Shaping a nanobody against arsenate reductase

A phenylalanine sits on a strand of an alphaproteobacterial arsenate reductase, an aromatic ring among many charged and polar neighbors. That strand, a nearby helix and adjoining loops form the site that a 124-residue nanobody approaches with its CDR2 and CDR3 loops.

Target sequence: MINIYGLKNCDSCRKAIKWLNDNNHSYEFFDFKKNSITKDKIKEWLKVHGIDKILNKKSTTWRQLDQNLRDNYESDALTILENFPTLIKRPFWEINSKTLKTLEPGFLDEQKKYLEELKK

Starting nanobody: QVQLVESGGGLVQAGGSLRLSCAASRRTDDFNAMAWFRQAPGKEREFVAKIVIEFDITTYGDSVKGRFTISRDKGKNTVYLQMDSLKPEDTAVYYCAAKESTYNNRRPEAYDYWGQGTQVTVSS

This is the structural model for those sequences.
Amino acid sequence: MINIYGLKNCDSCRKAIKWLNDNNHSYEFFDFKKNSITKDKIKEWLKVHGIDKILNKKSTTWRQLDQNLRDNYESDALTILENFPTLIKRPFWEINSKTLKTLEPGFLDEQKKYLEELKK
Amino acid sequence: QVQLVESGGGLVQAGGSLRLSCAASRRTDDFNAMAWFRQAPGKEREFVAKIVIEFDITTYGDSVKGRFTISRDKGKNTVYLQMDSLKPEDTAVYYCAAKESTYNNRRPEAYDYWGQGTQVTVSS
Repeated sequence: MINIYGLKNCDSCRKAIKWLNDNNHSYEFFDFKKNSITKDKIKEWLKVHGIDKILNKKSTTWRQLDQNLRDNYESDALTILENFPTLIKRPFWEINSKTLKTLEPGFLDEQKKYLEELKK
Repeated sequence: QVQLVESGGGLVQAGGSLRLSCAASRRTDDFNAMAWFRQAPGKEREFVAKIVIEFDITTYGDSVKGRFTISRDKGKNTVYLQMDSLKPEDTAVYYCAAKESTYNNRRPEAYDYWGQGTQVTVSS
């Protein structure tokens, strides 16, 4: 069971959704703006990938974030992601409700390869 | 209560075209996806095409890709299947289906609402 988290209007998310449908994957999409993510789930995500793999520093939200939070993002990671979920790199993946070290956020050839191998 | 009503089926020569319509009794934006399936005699119901409403993304079964096009008219609460370059193998009852669930796949069991079907017959 593939869970994909992201934003409806994000290009990478739209490409991933198109690819999932075209390749006959079963999935469920969770929009960060419509769904709260529990603190326990964010802790799990941080434990598995670490903040540097999850944090989207290219977003407008990052540029507008208070300077103290930006300067201390490693220590404040849970607080930042809980309050500003649009800072989570997209698309974000779970298999059977758990994120996997081998399936990092994003939609590149590595993710496609891993998702195709799950069919086997 | 949701009703889906197909129309536009009929007899057509190989190489010809037909357009099927599926009128929904409520706004198509209320569904997560709408799809066309088909069933030939003695065969299981086969996925033909779907539109994922939230993303406005279309996808097709391998046997119809490049020949069939699914589309919708929001204002008329209607989904269409344009069928071009028809082959005798496309002969089947065509069904419109819709689902509200956010779980996505191509299996008929994932769909909550079904039309009665419309017959398409493609002669040699």

Every structure here is modeled, and every verdict on binding is a prediction from the modeled interface, not a measurement. Numbering is sequential along each chain; the target residues named run up to 34, and the nanobody's start at 50. Each mutant is made from, and compared with, the best design so far, called the incumbent.

What happens with Ile57Tyr, in CDR2, where isoleucine lies against Ile17 and Lys18 of the target helix? The mutation is predicted to be strongly deleterious. The model finds no reliable placement for the nanobody, so new contacts cannot be read, but the ring may be too bulky for this spot.

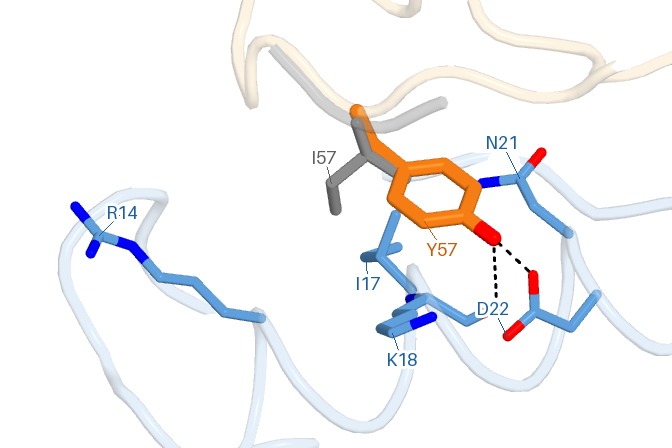
Ile57Tyr near target Ile17, Lys18 and Asn21, with the old side chain gray, the new one orange and target residues blue. Only one of the repeated predictions is pictured each time, with dashes for its possible hydrogen bonds; a bond that most other predictions lack is treated as absent in the text.

Could Ile57Asp trade that same packing for an attraction to the positive Lys18? By the model, this mutant is far less likely to bind, and its pose is uncertain. A short, charged side chain probably cannot replace the nonpolar surface that covers Ile17.

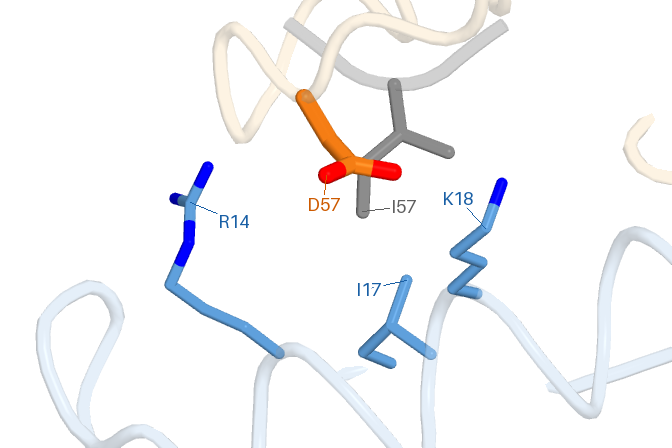
Ile57Asp beside target Arg14, Ile17 and Lys18.

Also in CDR2, Phe55 nestles among target Lys8, Arg14, Ile17 and Phe29, and its backbone hydrogen bonds to Arg14. What does Phe55Tyr do by adding a hydroxyl? The prediction is strongly deleterious, with no dependable complex. The ring's surroundings may lack room or a partner for a polar tip.

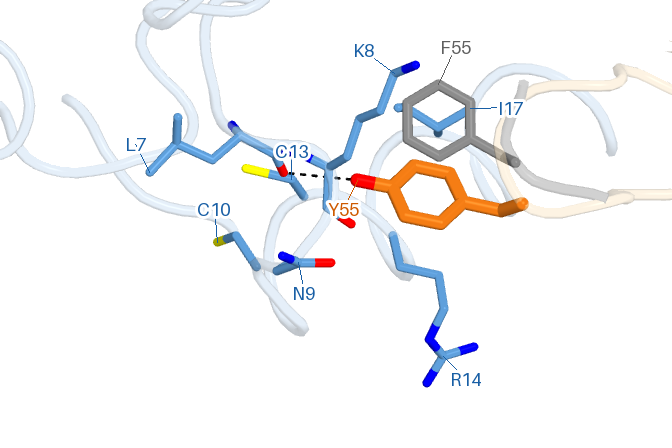
Phe55Tyr among target Lys8, Cys10, Cys13, Arg14 and Ile17.

How about Phe55Ser, which puts a small polar side chain in that cluster? It too is predicted to be strongly deleterious. No trustworthy pose emerges, plausibly because serine leaves Ile17 and Phe29 without a nonpolar partner.

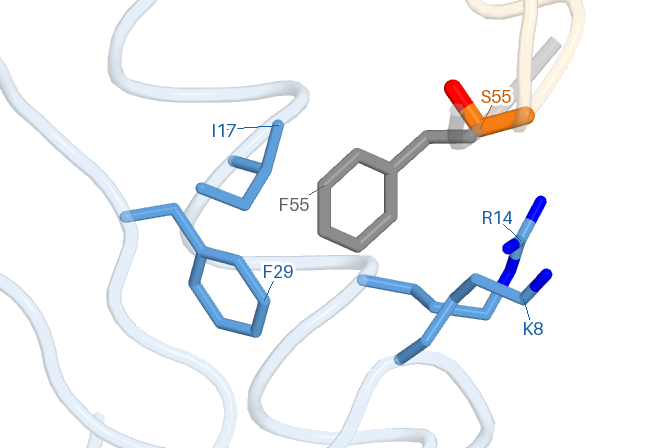
Phe55Ser laid onto the incumbent's pose, with target Lys8, Arg14, Ile17 and Phe29.

In CDR3, Tyr103 rests on target Met1 and Ser26 and hydrogen bonds to the latter. How does Tyr103Ser fare, keeping a hydroxyl but dropping the ring? The model makes binding much less likely and cannot settle on a pose. Serine is probably too small to pack against Met1.

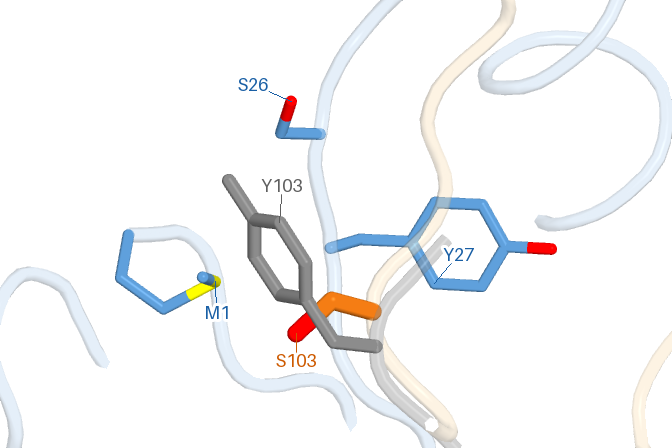
Tyr103Ser near target Met1, Ser26 and Tyr27.

Its neighbor Thr102 touches target Glu28 and hydrogen bonds to it. What follows from Thr102Val, which swaps a hydroxyl for a methyl? The mutation is predicted to be strongly deleterious, leaving no credible pose. Since the shapes are so alike, the likely cause is the loss of a hydrogen bond donor beside the carboxylate.

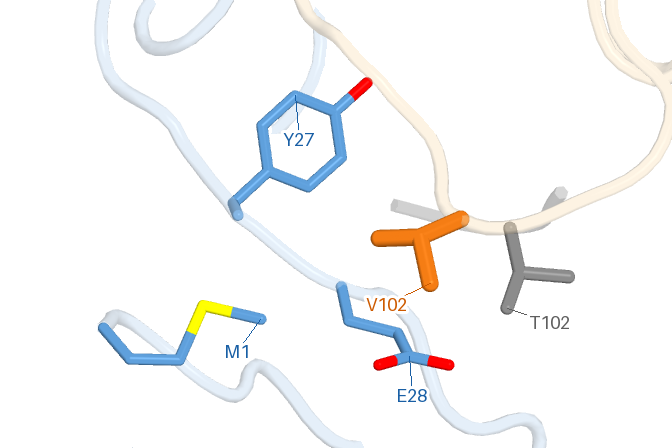
Thr102Val laid onto the incumbent's pose, with target Met1, Tyr27 and Glu28.

Back where isoleucine meets target Ile17 and Lys18, does Ile57Glu, with its longer reach, behave differently from aspartate? It is likewise far less likely to bind, by the model, and has no clear placement. Together, the substitutions here suggest that a compact nonpolar fit matters more than opposite charge.

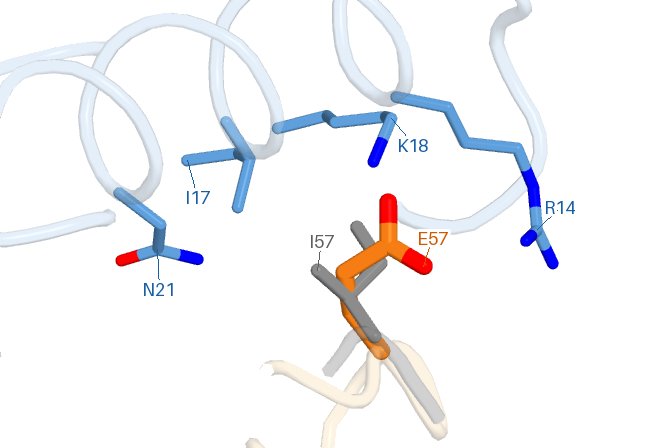
Ile57Glu beside target Arg14, Ile17, Lys18 and Asn21.

Asn104 of CDR3 lies against target Tyr27, and their backbones share a hydrogen bond. Does Asn104Val suit that arrangement? It is predicted to be strongly deleterious. With no reliable structure to inspect, one can only suggest that a nonpolar side chain branching close to the backbone fits poorly here.

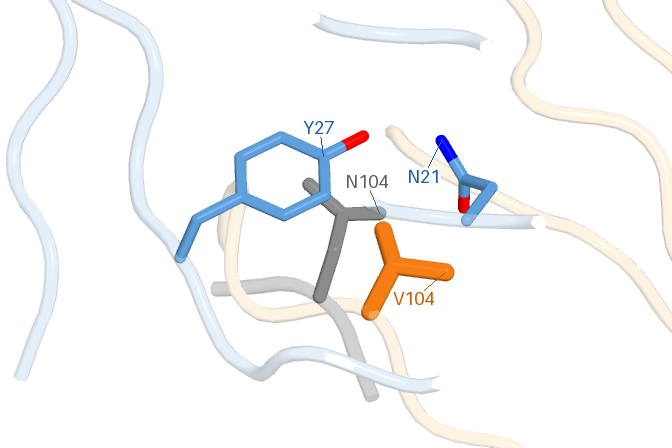
Asn104Val with target Asn21 and Tyr27.

Further along CDR3, Arg106 hydrogen bonds to the backbone of target Asn21 and Asp22 and leans on Asn24. What does Arg106Ser do? The model rates this mutant less likely to bind, though the drop is smaller than the earlier ones. Serine only grazes Asn24, and the nanobody's Thr59 also loses its hydrogen bond to Asp22. Arginine's length probably lets it reach the carbonyls at the helix end.

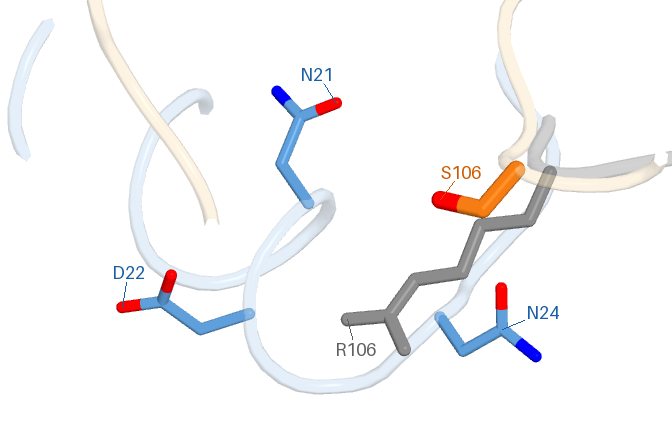
Arg106Ser near target Asn21, Asp22 and Asn24.

Next door, Asn105 rests against target Ser26. What comes of Asn105Thr? It is predicted to be beneficial, and this mutant becomes the incumbent. Threonine hydrogen bonds to Ser26, which may explain the gain, although other contacts shift too. Thr59 adds a hydrogen bond to the backbone of target Asn21, and Tyr103 gives up its bond to Ser26 while gaining contact with Tyr27. Lys50 and Thr102 lose their packing against Asn21 and Glu28, respectively.

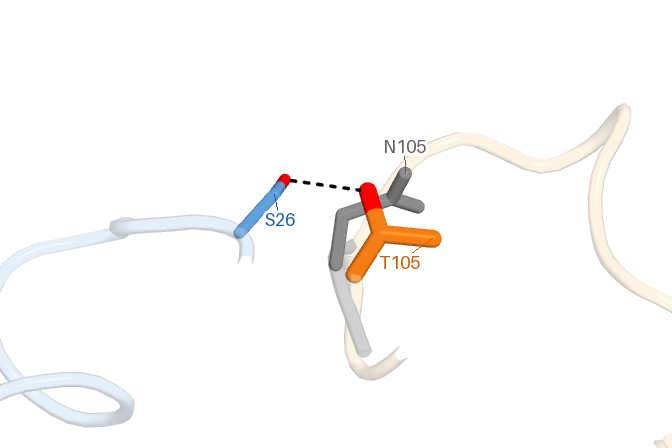
Asn105Thr beside target Ser26.

In CDR2, Thr59 now sits against target Asn21, hydrogen bonding to its backbone and to Asp22. Can Thr59Tyr do the same work? The mutation is predicted to be strongly deleterious, and the complex becomes uncertain. Tyrosine carries its hydroxyl much farther out, so it probably overshoots those partners or crowds the helix.

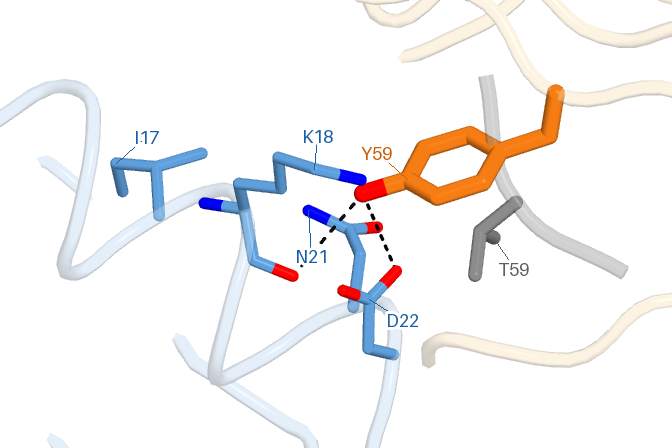
Thr59Tyr near target Ile17, Lys18, Asn21 and Asp22.

Lys50, at the start of CDR2, also hydrogen bonds to target Asn21. How does Lys50Thr compare? By the model it is far less likely to bind, with no convincing pose. Threonine is presumably too short to span the gap.

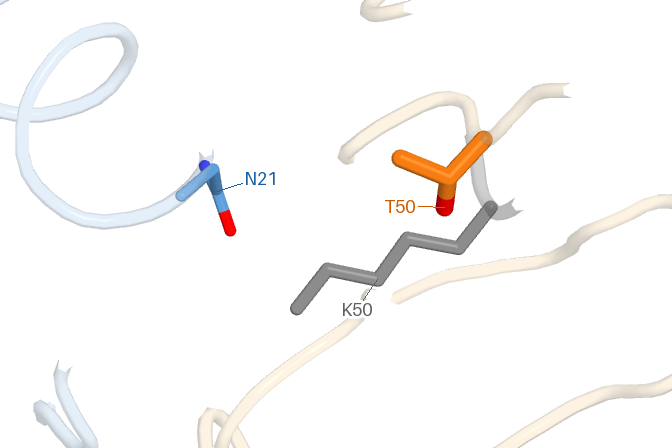
Lys50Thr with target Asn21.

In the incumbent, Tyr103 contacts target Met1, Ser26 and Tyr27. What if Tyr103Ile replaces the ring with a branched aliphatic group? This mutant is more likely to bind, by the model, and takes over as incumbent with Asn105Thr retained. Isoleucine touches only Met1, while Thr102 regains its packing against Glu28. Set beside the earlier serine result, this suggests that the position needs nonpolar bulk against Met1, and that the bulk need not be aromatic.

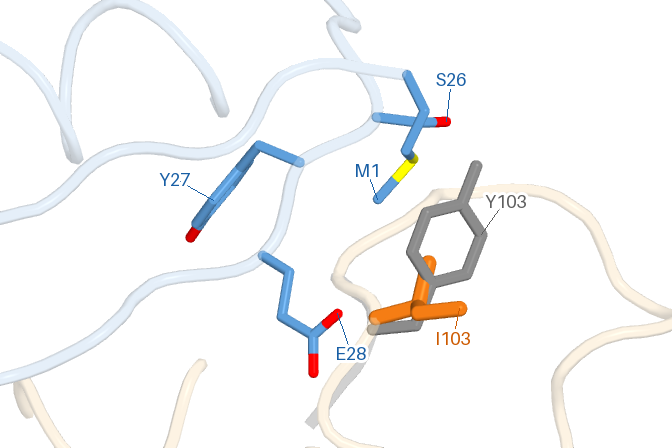
Tyr103Ile near target Met1, Ser26, Tyr27 and Glu28.

Phe55 still sits among target Lys8, Arg14, Ile17 and Phe29. How does Phe55Tyr fare now that CDR3 has changed? Again it is predicted to be strongly deleterious, but this time there is a pose to read. Tyrosine keeps the backbone bond to Arg14 but no longer packs against that residue, and Thr59 loses its bond to the Asn21 backbone. The nanobody's Glu54 also moves away from the like-charged Asp31. The hydroxyl may be nudging CDR2 out of position.

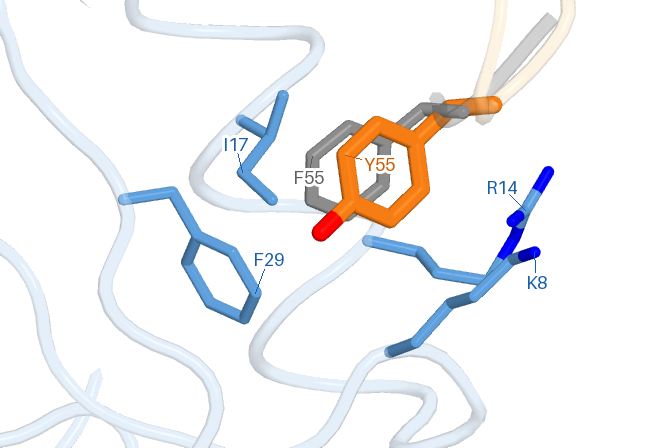
Phe55Tyr among target Lys8, Arg14, Ile17 and Phe29.

Would Phe55Leu, nonpolar but without a ring, serve in the same cluster? It is predicted to be deleterious, though less so than tyrosine. Leucine keeps contact with Lys8 and Ile17, along with the backbone bond, but its side chain falls short of Arg14 and Phe29. The broad, flat phenyl ring appears to fill this space more completely.

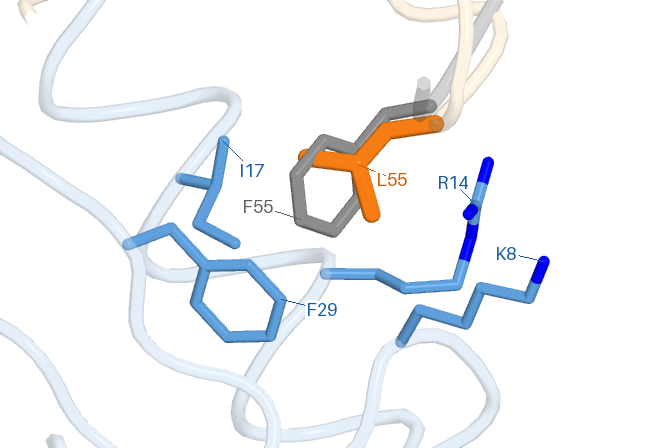
Phe55Leu among target Lys8, Arg14, Ile17 and Phe29.

At Asn104, which lies along target Tyr27 and pairs with its backbone, what does Asn104Lys bring? The model finds this mutant much less likely to bind. The Tyr27 contacts survive, so they do not explain the result. Over in CDR2, however, Glu54 moves away from Asp31 and loses its salt bridge to target Lys34, and Phe55 loses its backbone bond to Arg14. The long, charged side chain may shift how the whole nanobody sits.

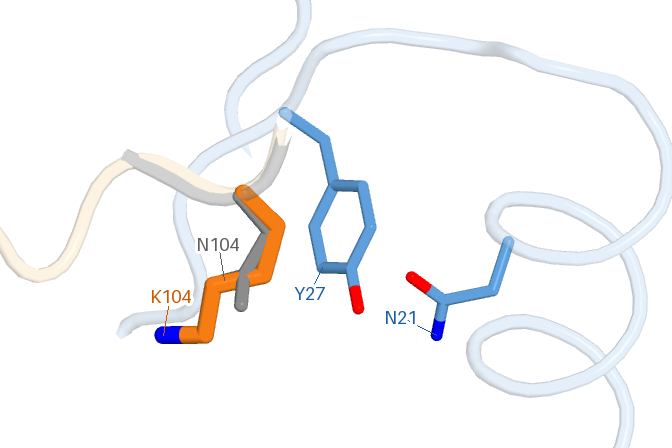
Asn104Lys with target Asn21 and Tyr27.

And what of Asn104Gln, which lengthens the amide side chain beside Tyr27 by one carbon? It is predicted to be beneficial and joins the incumbent. The Tyr27 contacts are unchanged, while Ile103 gains contact with target Glu28 and Glu54 settles against Phe29, as it did at the start. Given the valine and lysine results, a neutral amide seems to suit this position, and the extra length may let both loops seat better.

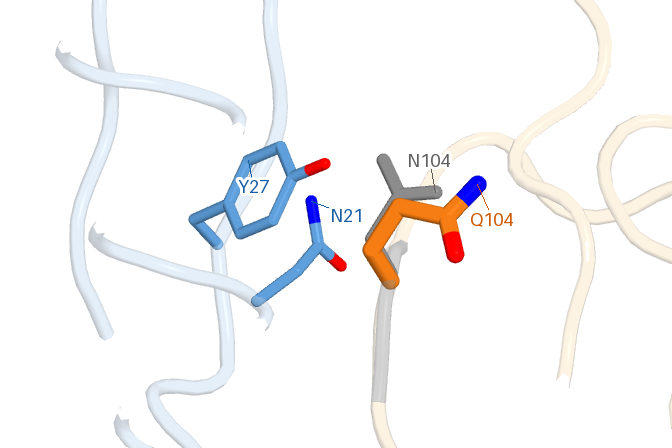
Asn104Gln with target Asn21 and Tyr27.

The best design overall carries Tyr103Ile + Asn104Gln + Asn105Thr, all in CDR3. By the model it is far more likely to bind than the starting nanobody, and its interface is predicted with confidence.

Final sequence: QVQLVESGGGLVQAGGSLRLSCAASRRTDDFNAMAWFRQAPGKEREFVAKIVIEFDITTYGDSVKGRFTISRDKGKNTVYLQMDSLKPEDTAVYYCAAKESTIQTRRPEAYDYWGQGTQVTVSS

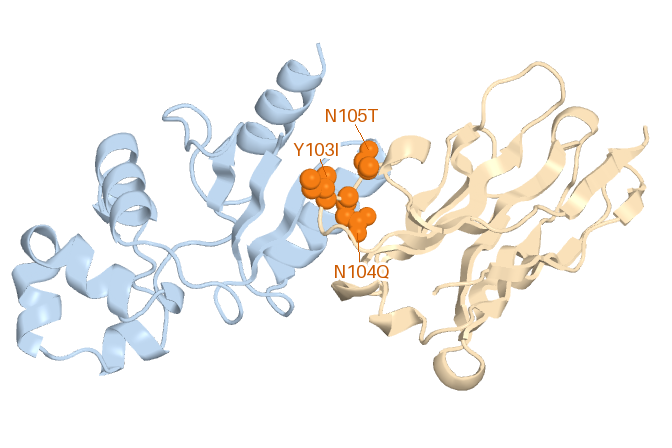
The whole final complex, with the target pale blue, the nanobody pale orange and the side chains that differ from the start as orange spheres.

What, then, does this target want from a binder? In CDR2, the predictions favor phenylalanine at 55 and isoleucine at 57, forming a nonpolar core around target Ile17, with the ring reaching Arg14 and Phe29. Beside that core they favor hydrogen bond donors of suitable reach: long Lys50 and short Thr59, joined by Arg106 from CDR3, all converging on target Asn21. Along the target strand, they favor a hydroxyl at 102 for Glu28, nonpolar bulk at 103 for Met1, a neutral amide at 104 (preferably glutamine) with its backbone paired to Tyr27, and threonine at 105 for Ser26. They argue against acids or tyrosine at 57, polar or smaller residues at 55, shortening 50 or 106, a large ring at 59, removing the hydroxyl at 102, serine at 103, and valine or lysine at 104.